Target, the addiction module toxin RelE from Pseudomonadota: MPLPNGVCRLKLKWTRRALQQLKEAQEYISKDNPAAANDVAKHIAEATHLLLTQSQLGRTGRVKGTREWVVNKTPYLLAYTVENNTLQILSVIHSKQNWPRSL

Starting antibody Fv, numbered sequentially along each chain: VH: QVQLQQSGGGSVKPGGSLKLSCSASGFTVSNYDMSWVRQTPEKRLEWVASMDTNGETYYPDTVKGRFTISRDTVKNIVYLQMSSLRSEDTAMYYCVRDHPPDVYWGQGTTVTVSS VL: DVLLTQTPLSLPVSLGEQASISCRSSQSVLSFLLSKFLEWYLQKPGQSPKLLIYKISERFSGVPDRFSGSGSGTDFTLKISRVEAEDLGIYYCFQEFNDRWTFGGGTKLEIK

The predicted pose of the binder on its target:
């Protein structure tokens, strides 16, 4: 949403890759522990809402032009960009998995 | 006093084209997300197009490739260009300025697609 | 691929009765991402839809406190504690996700 006179609201978008990664993470965890899968989803949602208001909290990402945020109480991180008043989630990555070549 | 004044509706045969207009006053169209929503004769609401403040456009699969949202920032008008029209496109079309809590709907314009 | 299923499709009531309308989202895996944006609209006869409730439970300016929204996850409810004649019309639930808009099928509130 644009800023009339100084109130900033970023638009939230997810790439297809990020949505697929989220789905895969949810399914992987849910196989053994459905309650834990729900908790991870909640923490990811909380992280995205925090980043909508404080997008600079993430560290400079490994891919040029991106930022990264470790999702509290989970082994996941969000790779994202902030461009054109849009916070875009590029990837949902488990911290111990191979880093993707592109986001 | 935000106002959305719509025009350009009417009757066309299947396969035809129509361009809807939504003239905005009280705000600048490029500063807001703008959308088109249609209401079928069965009173279902169906989203058909959006344009965000960056000019990026979004469509459901049912109209993608047939409908195009555009804007004229000088005249402060949002358009919906519809082509390859089908009978199921018959509806009341609304122009909408998004986002909550400041959501505004135009008065609607009727599009009828029939032989 | 998000669907919002409203029940009932028609809700006849007497004035002064409580009315309750349900909205269920089909997107169970991602429902936590969507639930903050659930809205309710009322379309009175001859009018365009008007915002009633946003963010699940927040009443839009000028909406009487007899309207209340609740819910989480995939299940949401709109309640009207005492129906008045001005409340008649069609109610729609709504969510936006990733720039895609989804409306429920509508619930017509009408007098018995």
């Amino acid at each position: 949403m644009p800023l009339p006179n100084g109130v900033c609201r970023l638009k939230l978008k997810w790439t297809r890759r990020a949505l697929q990664q989220l789905k895969e993470a949810q399914e992987y965890i849910s196989k053994d522990n459905p309650a834990a899968a729900n908790d991870v989803a909640k923490h990811i949602a909380e992280a995205t809402h925090l980043l909508l208001t404080q997008s600079q909290l993430g560290r400079t990402g490994r891919v040029k032009g991106t930022r990264e945020w470790v999702v509290n109480k989970t082994p996941y991180l969000l790779a994202y960009t902030v461009e054109n008043n849009t916070l875009q989630i590029l990837s949902v990555i488990h911290s111990k998995q191979n880093w993707p070549r592109s986001l | 006093q935000v106002q959305l004044q719509q025009s350009g509706g009417g009757s066309v045969k299947p396969g035809g084209s129509l361009k809807l207009s939504c003239s905005a006053s009280g705000f600048t169209v490029s500063n807001y997300d703008m959308s088109w929503v249609r209401q079928t004769p069965e009173k279902r609401l169906e989203w058909v197009a959006s344009m965000d403040t960056n000019g990026e456009t979004y469509y459901p699969d049912t109209v993608k490739g047939r409908f195009t949202i555009s804007r004229d920032t000088v005249k402060n008008i949002v358009y919906l260009q519809m082509s390859s029209l089908r009978s199921e496109d018959t509806a009341m079309y609304y122009c909408v300025r998004d986002h909550p809590p400041d959501v505004y709907w135009g008065q609607g314009t009727t599009v009828t697609v029939s032989s | 691929d998000v669907l919002l299923t409203q029940t009932p499709l028609s809700l006849p009531v007497s004035l002064g009765e409580q009315a309750s309308i349900s909205c269920r989202s089909s997107q169970s895996v991602l429902s936590f991402l969507l639930s903050k944006f659930l809205e309710w609209y009322l379309q009175k006869p001859g009018q365009s839809p008007k915002l009633l409730i946003y963010k699940i439970s927040e009443r839009f300016s000028g909406v009487p406190d007899r309207f209340s929204g609740s819910g989480s996850g995939t299940d949401f409810t709109l309640k009207i504690s005492r129906v008045e004649a001005e409340d008649l019309g069609i109610y729609y639930c709504f969510q936006e996700f990733n720039d895609r808009w989804t409306f429920g099928g509508g619930t017509k509130l009408e007098i018995k």

All structures and outcomes here come from computation, not from experiment.

## Candidate 1

After H:D52R, L:F32T, L:K36R and L:F37Y, predicted binding deteriorates. (H: and L: mark the binder's heavy and light chains; unprefixed residues are the target's.) Originally H:D52 rests against K11, L:F32 covers N38, A41 and K42, and L:K36 lies on H49, which L:F37 just grazes. The variant has no reliable pose. Arginine facing K11 could be repulsive, but any of the four may be responsible. The starting design remains the template.

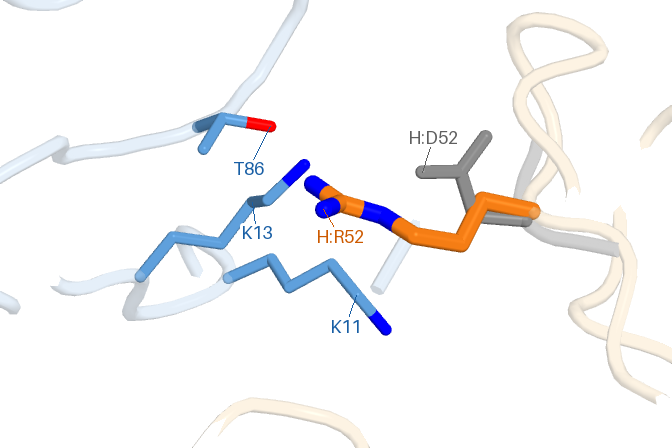
H:D52R overlaid on the earlier pose near K11, K13 and T86, with the old side chain gray, the new one orange and target residues blue. Throughout, dashed lines are the polar contacts of just the one model drawn; a bond that most other predictions lack is treated as absent in the text.

## Candidate 2

L:K36I may make the binder more potent than the template. This CDR-L1 position packs against the helical H49 both before and after, so an uncharged, hydrophobic side chain presumably suits the histidine ring better than lysine does. This becomes the template.

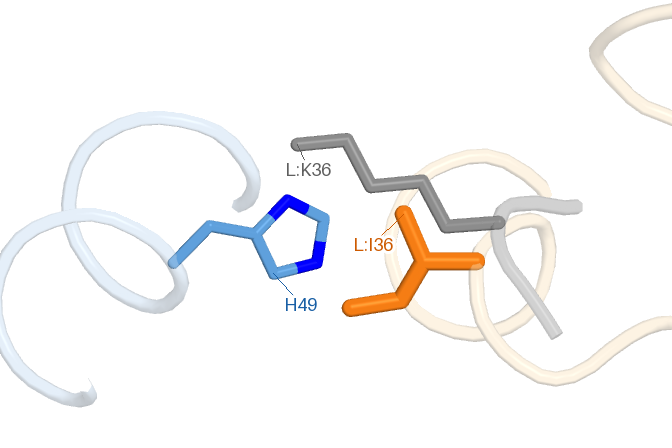
L:K36I beside H49.

## Candidate 3

With H:H99Y, L:F32L and L:L33I, the modelled interaction is essentially undisturbed. H:Y99 gains packing on L3, while L:L32 keeps A41 but loses K42. L:I33 still covers W14 and A45, trading T48 for a backbone hydrogen bond to H49. K11 loses its salt bridge with H:D52 and its packing with L:D99. Gains and losses may cancel, and the template stays.

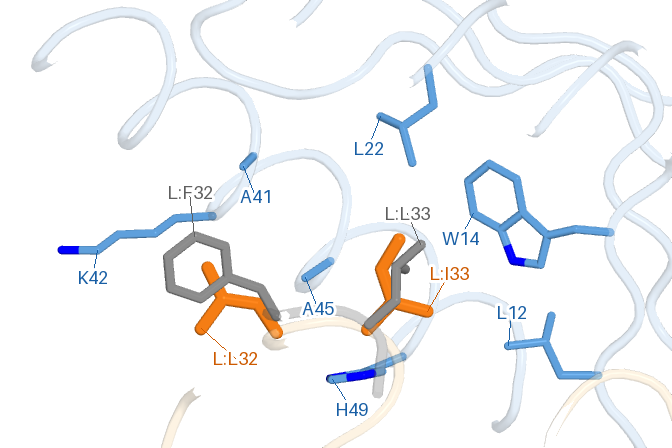
L:L33I and L:F32L among W14, A41, K42, A45 and H49.

## Candidate 4

L:N98P makes predicted binding much weaker. In CDR-L3, L:N98 packs on K13 and W14 and hydrogen-bonds to the W14 backbone. Proline has no hydrogen to donate and constrains the loop, which likely spoils this pairing with the target's strand. No dependable pose emerges, and the mutation is dropped.

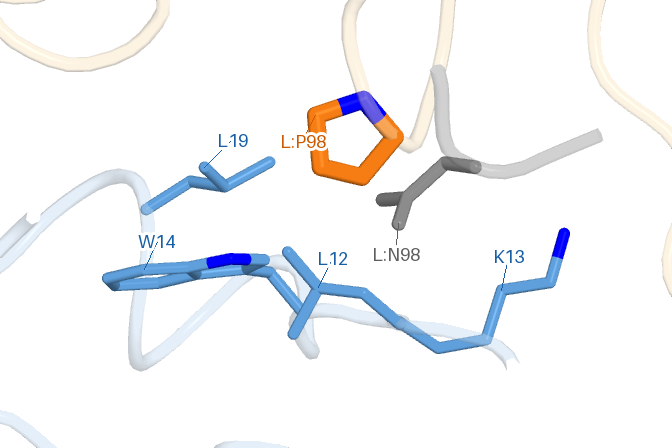
L:N98P next to K13 and W14.

## Candidate 5

H:P101L probably makes little difference to predicted binding. The CDR-H3 proline only brushes R9, and leucine finds no lasting contact, so little seems to be at stake. H:P100 picks up packing on R9 while L:D99 loses its packing on K11. The template is unchanged.

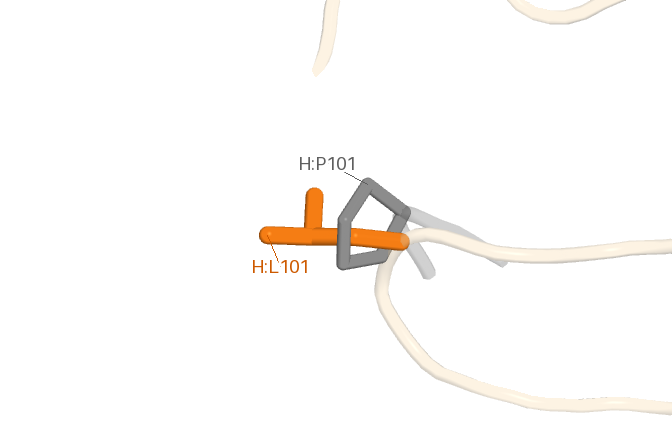
H:P101L with the old binder overlaid on the new pose, and no target residue near enough to draw.

## Candidate 6

Predicted binding declines after H:D33E, L:F32M and L:N98T. Locally things look fine: H:E33 forms salt bridges with K13 as well as K11, L:M32 adds N38, and L:T98 keeps the W14 backbone hydrogen bond. However, the pose shifts. H:D98 and L:E96 gain salt bridges to K11, but H:D52 loses its own, and H:Y58 loses its hydrogen bond to K13. The contacts don't clearly explain the decline, and none of the mutations is kept.

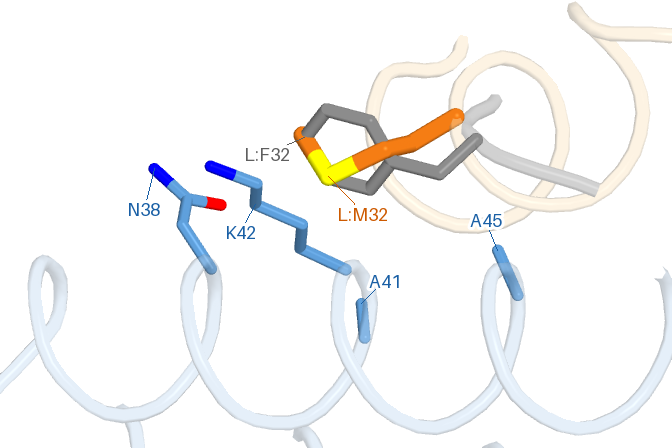
L:F32M against N38, A41, K42 and A45.

## Candidate 7

L:Q27V, L:L33P and L:F37Y may leave the binder far less potent, and no pose is placed with confidence. In the template, L:Q27 has no stable contact, L:F37 packs on L12, and L:L33 sits against W14, A45 and T48. Proline could remove that hydrophobic packing and distort CDR-L1, though L:F37Y has now appeared in two declines. The template stands.

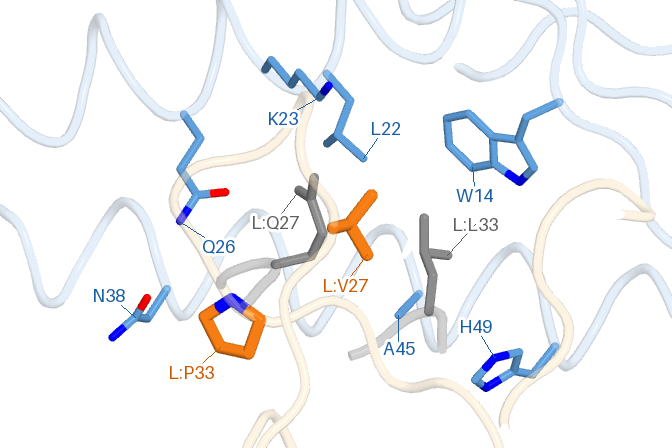
L:L33P and L:Q27V overlaid on the earlier pose near W14, K23, Q26 and A45.

## Candidate 8

H:N54T, H:Y58N and L:I36R severely undermine the modelled interaction, leaving the pose uncertain. H:N54 is only marginally in touch with N84, but H:Y58 hydrogen-bonds to K13, which a shorter asparagine may not reach. Arginine also puts positive charge back where L:I36 packs on H49. Either could matter, and all three mutations are discarded.

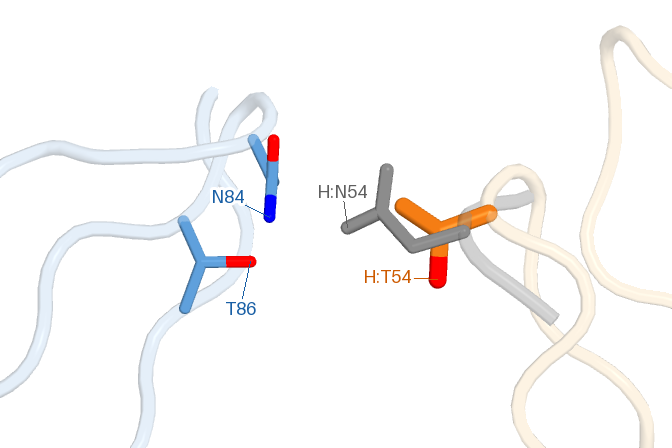
H:N54T near N84 and T86.

## Candidate 9

H:D33Y, L:V29Q, L:F32T and L:N98V make predicted binding far weaker, with no trustworthy pose. Tyrosine cannot reproduce the H:D33 salt bridge to K11. The other mutations disturb L:V29 on K23 and Q26, L:F32 on A41 and K42, and L:N98 at W14. With so many contacts altered, the blame can't be assigned, and the template stays.

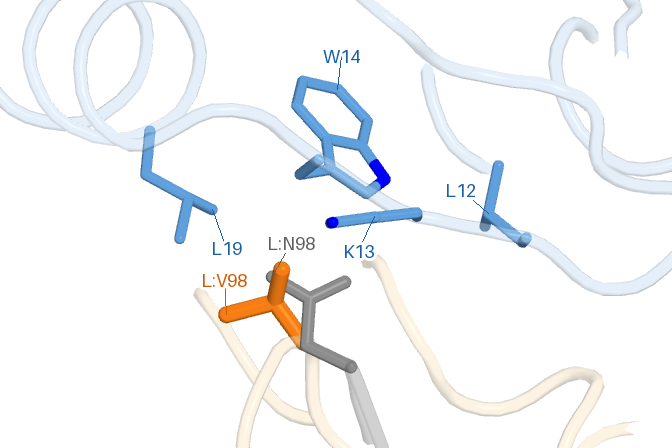
L:N98V beside K13 and W14.

## Candidate 10

L:L30R, L:L33F and L:D99G probably impair binding badly, and the model settles on no pose. Arginine puts charge where L:L30 packs on L19, phenylalanine may crowd the space by W14 and A45, and glycine removes the L:D99 salt bridges to K11 and K13. All are plausible causes, and none is carried forward.

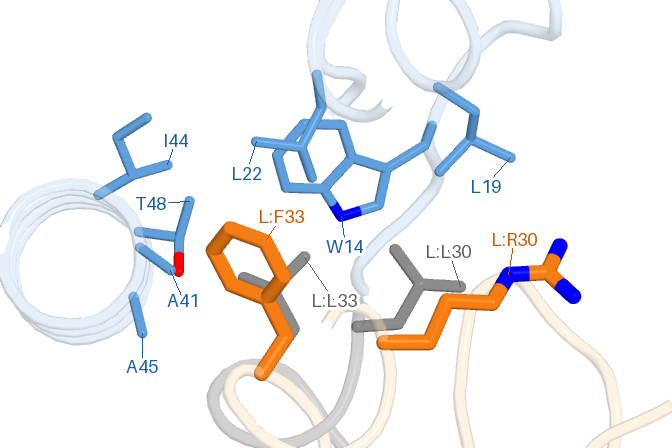
L:L33F and L:L30R near W14, L19, A45 and T48.

## Candidate 11

Predicted binding worsens after H:P100W, H:P101K, L:F32Y and L:I36Q. H:W100 packs on R9, which both prolines merely skim, while H:K101 holds no contact. L:Y32 adds N38 and L:Q36 stays on H49, but L:D99 loses its packing on K11. The contacts say little about why; a more polar residue on H49 or extra positive charge near R9 might contribute. The template is retained.

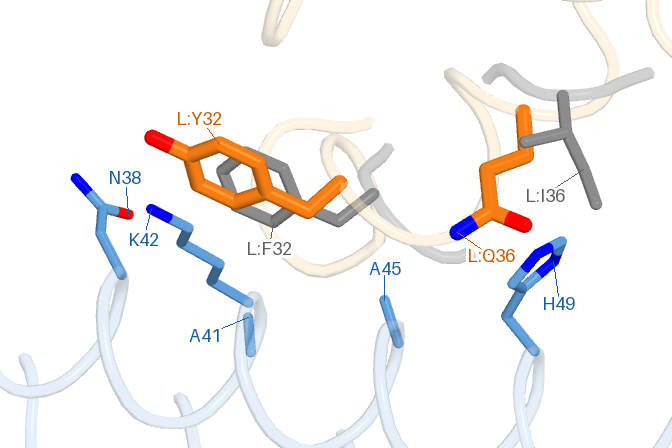
L:F32Y and L:I36Q along N38, A41, K42 and H49.

## Candidate 12

L:F32H may render the binder more potent. Histidine preserves the ring packing on A41 and K42 and adds both packing and a hydrogen bond to N38. Since methionine and tyrosine also reach N38, in candidates that decline, the hydrogen bond is the more likely benefit. L:N98 loses its packing on W14, but this becomes the template.

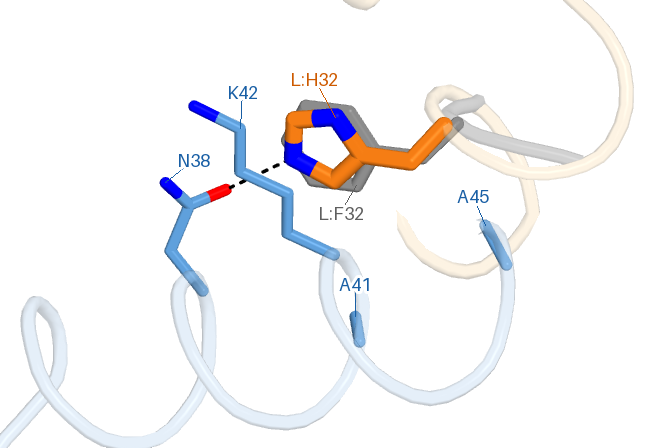
L:F32H facing N38, A41, K42 and A45.

## Candidate 13

H:P100T leaves the computed interaction about where it was. Proline and threonine both make a backbone hydrogen bond to R9, which may explain why the side chain matters little. L:V29 loses K23, and the template keeps its proline.

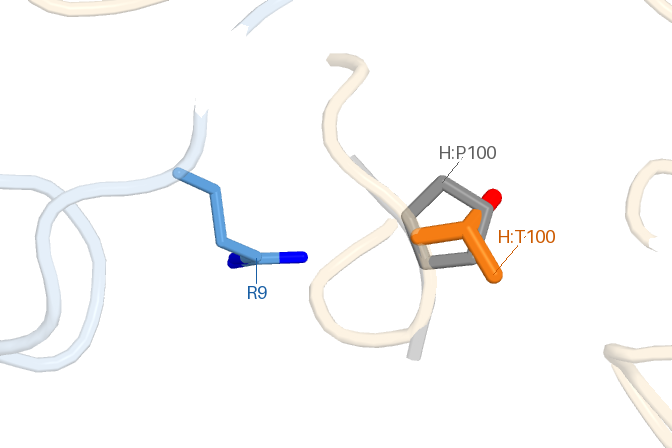
H:P100T next to R9.

## Candidate 14

H:N31S, L:L33I and L:F37L make predicted binding stronger. H:S31 gives up a faint contact with M1, and L:L37 retains L12. L:I33 keeps W14, A45 and the backbone hydrogen bond to H49, but drops T48.

The pose shifts, adding an H:D98 salt bridge to K11, H:P100 packing on R9 and an L:H32 backbone hydrogen bond to H49. Packing is lost at K23, N38 and L19. The reseating may drive the gain, but no single mutation can be credited. All three enter the template.

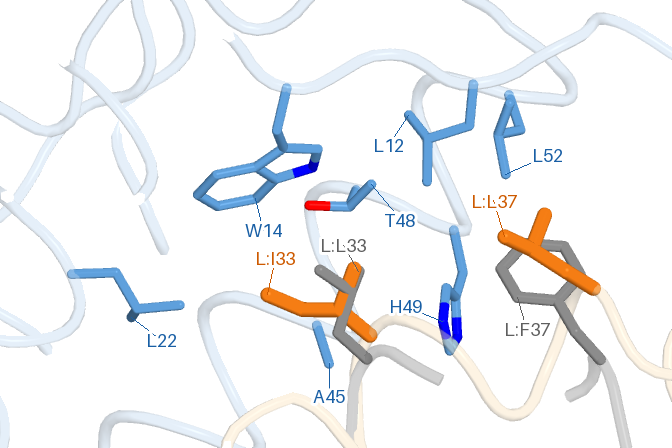
L:L33I and L:F37L among L12, W14, A45 and H49.

## Candidate 15

H:V103L, L:S35A, L:I36M and L:W101L probably improve binding in the model. Only L:M36 contacts the target steadily, packing on H49 as isoleucine does; L:A35 gives up serine's slight contact there.

Elsewhere, H:D52 gains a salt bridge to K13, H:N54 a hydrogen bond to N84, and L:Y54 packing on V7. Lost are L:H32's backbone hydrogen bond to H49, L:L37's packing on L12 and L:E39's on R9. The effect may be indirect, through loop positioning. All four mutations are kept.

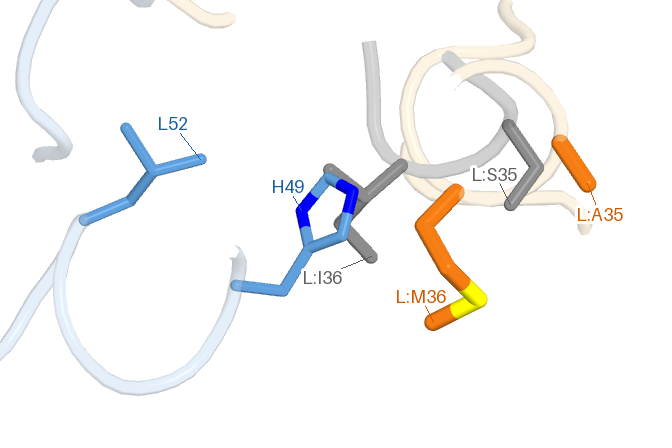
L:I36M and L:S35A near H49 and L52.

## What the target wants

Candidate 15 is the best overall, predicted to bind far better than the start: VH: QVQLQQSGGGSVKPGGSLKLSCSASGFTVSSYDMSWVRQTPEKRLEWVASMDTNGETYYPDTVKGRFTISRDTVKNIVYLQMSSLRSEDTAMYYCVRDHPPDLYWGQGTTVTVSS VL: DVLLTQTPLSLPVSLGEQASISCRSSQSVLSHILAMLLEWYLQKPGQSPKLLIYKISERFSGVPDRFSGSGSGTDFTLKISRVEAEDLGIYYCFQEFNDRLTFGGGTKLEIK

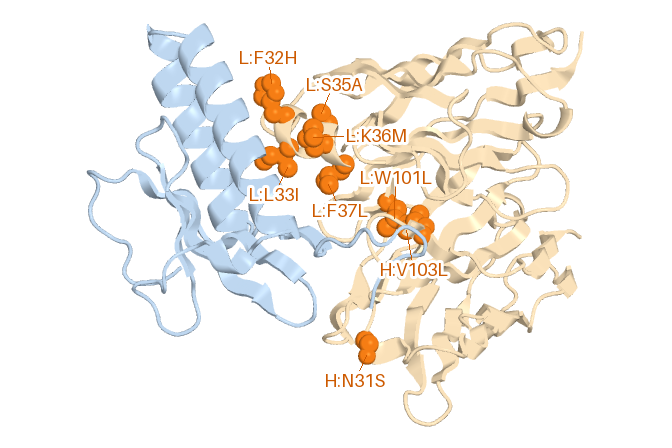
The final complex, with the target pale blue, the binder pale orange and side chains that differ from the start as orange spheres.

The predictions favor acidic residues around the strand lysines: H:D33, H:D98 and L:E96 for K11, H:D52 for K13, and L:D99 for both. H:Y58 adds a hydrogen bond to K13, and L:N98 one to the W14 backbone.

On the helical side, they favor a ring that can hydrogen-bond to N38 at L:32, leucine or isoleucine at L:33 against W14 and A45, and a hydrophobic isoleucine or methionine at L:36 on H49. L:L30 and L:F97 supply nonpolar cover for L19. H:100 and H:101 each tolerate the one substitution tried alone.

The clearest thing to avoid is proline at L:98. Removing acids near K11 and K13, returning positive charge to L:36, and placing proline or phenylalanine at L:33 or tyrosine at L:37 also look unfavorable, although those appear only alongside other mutations.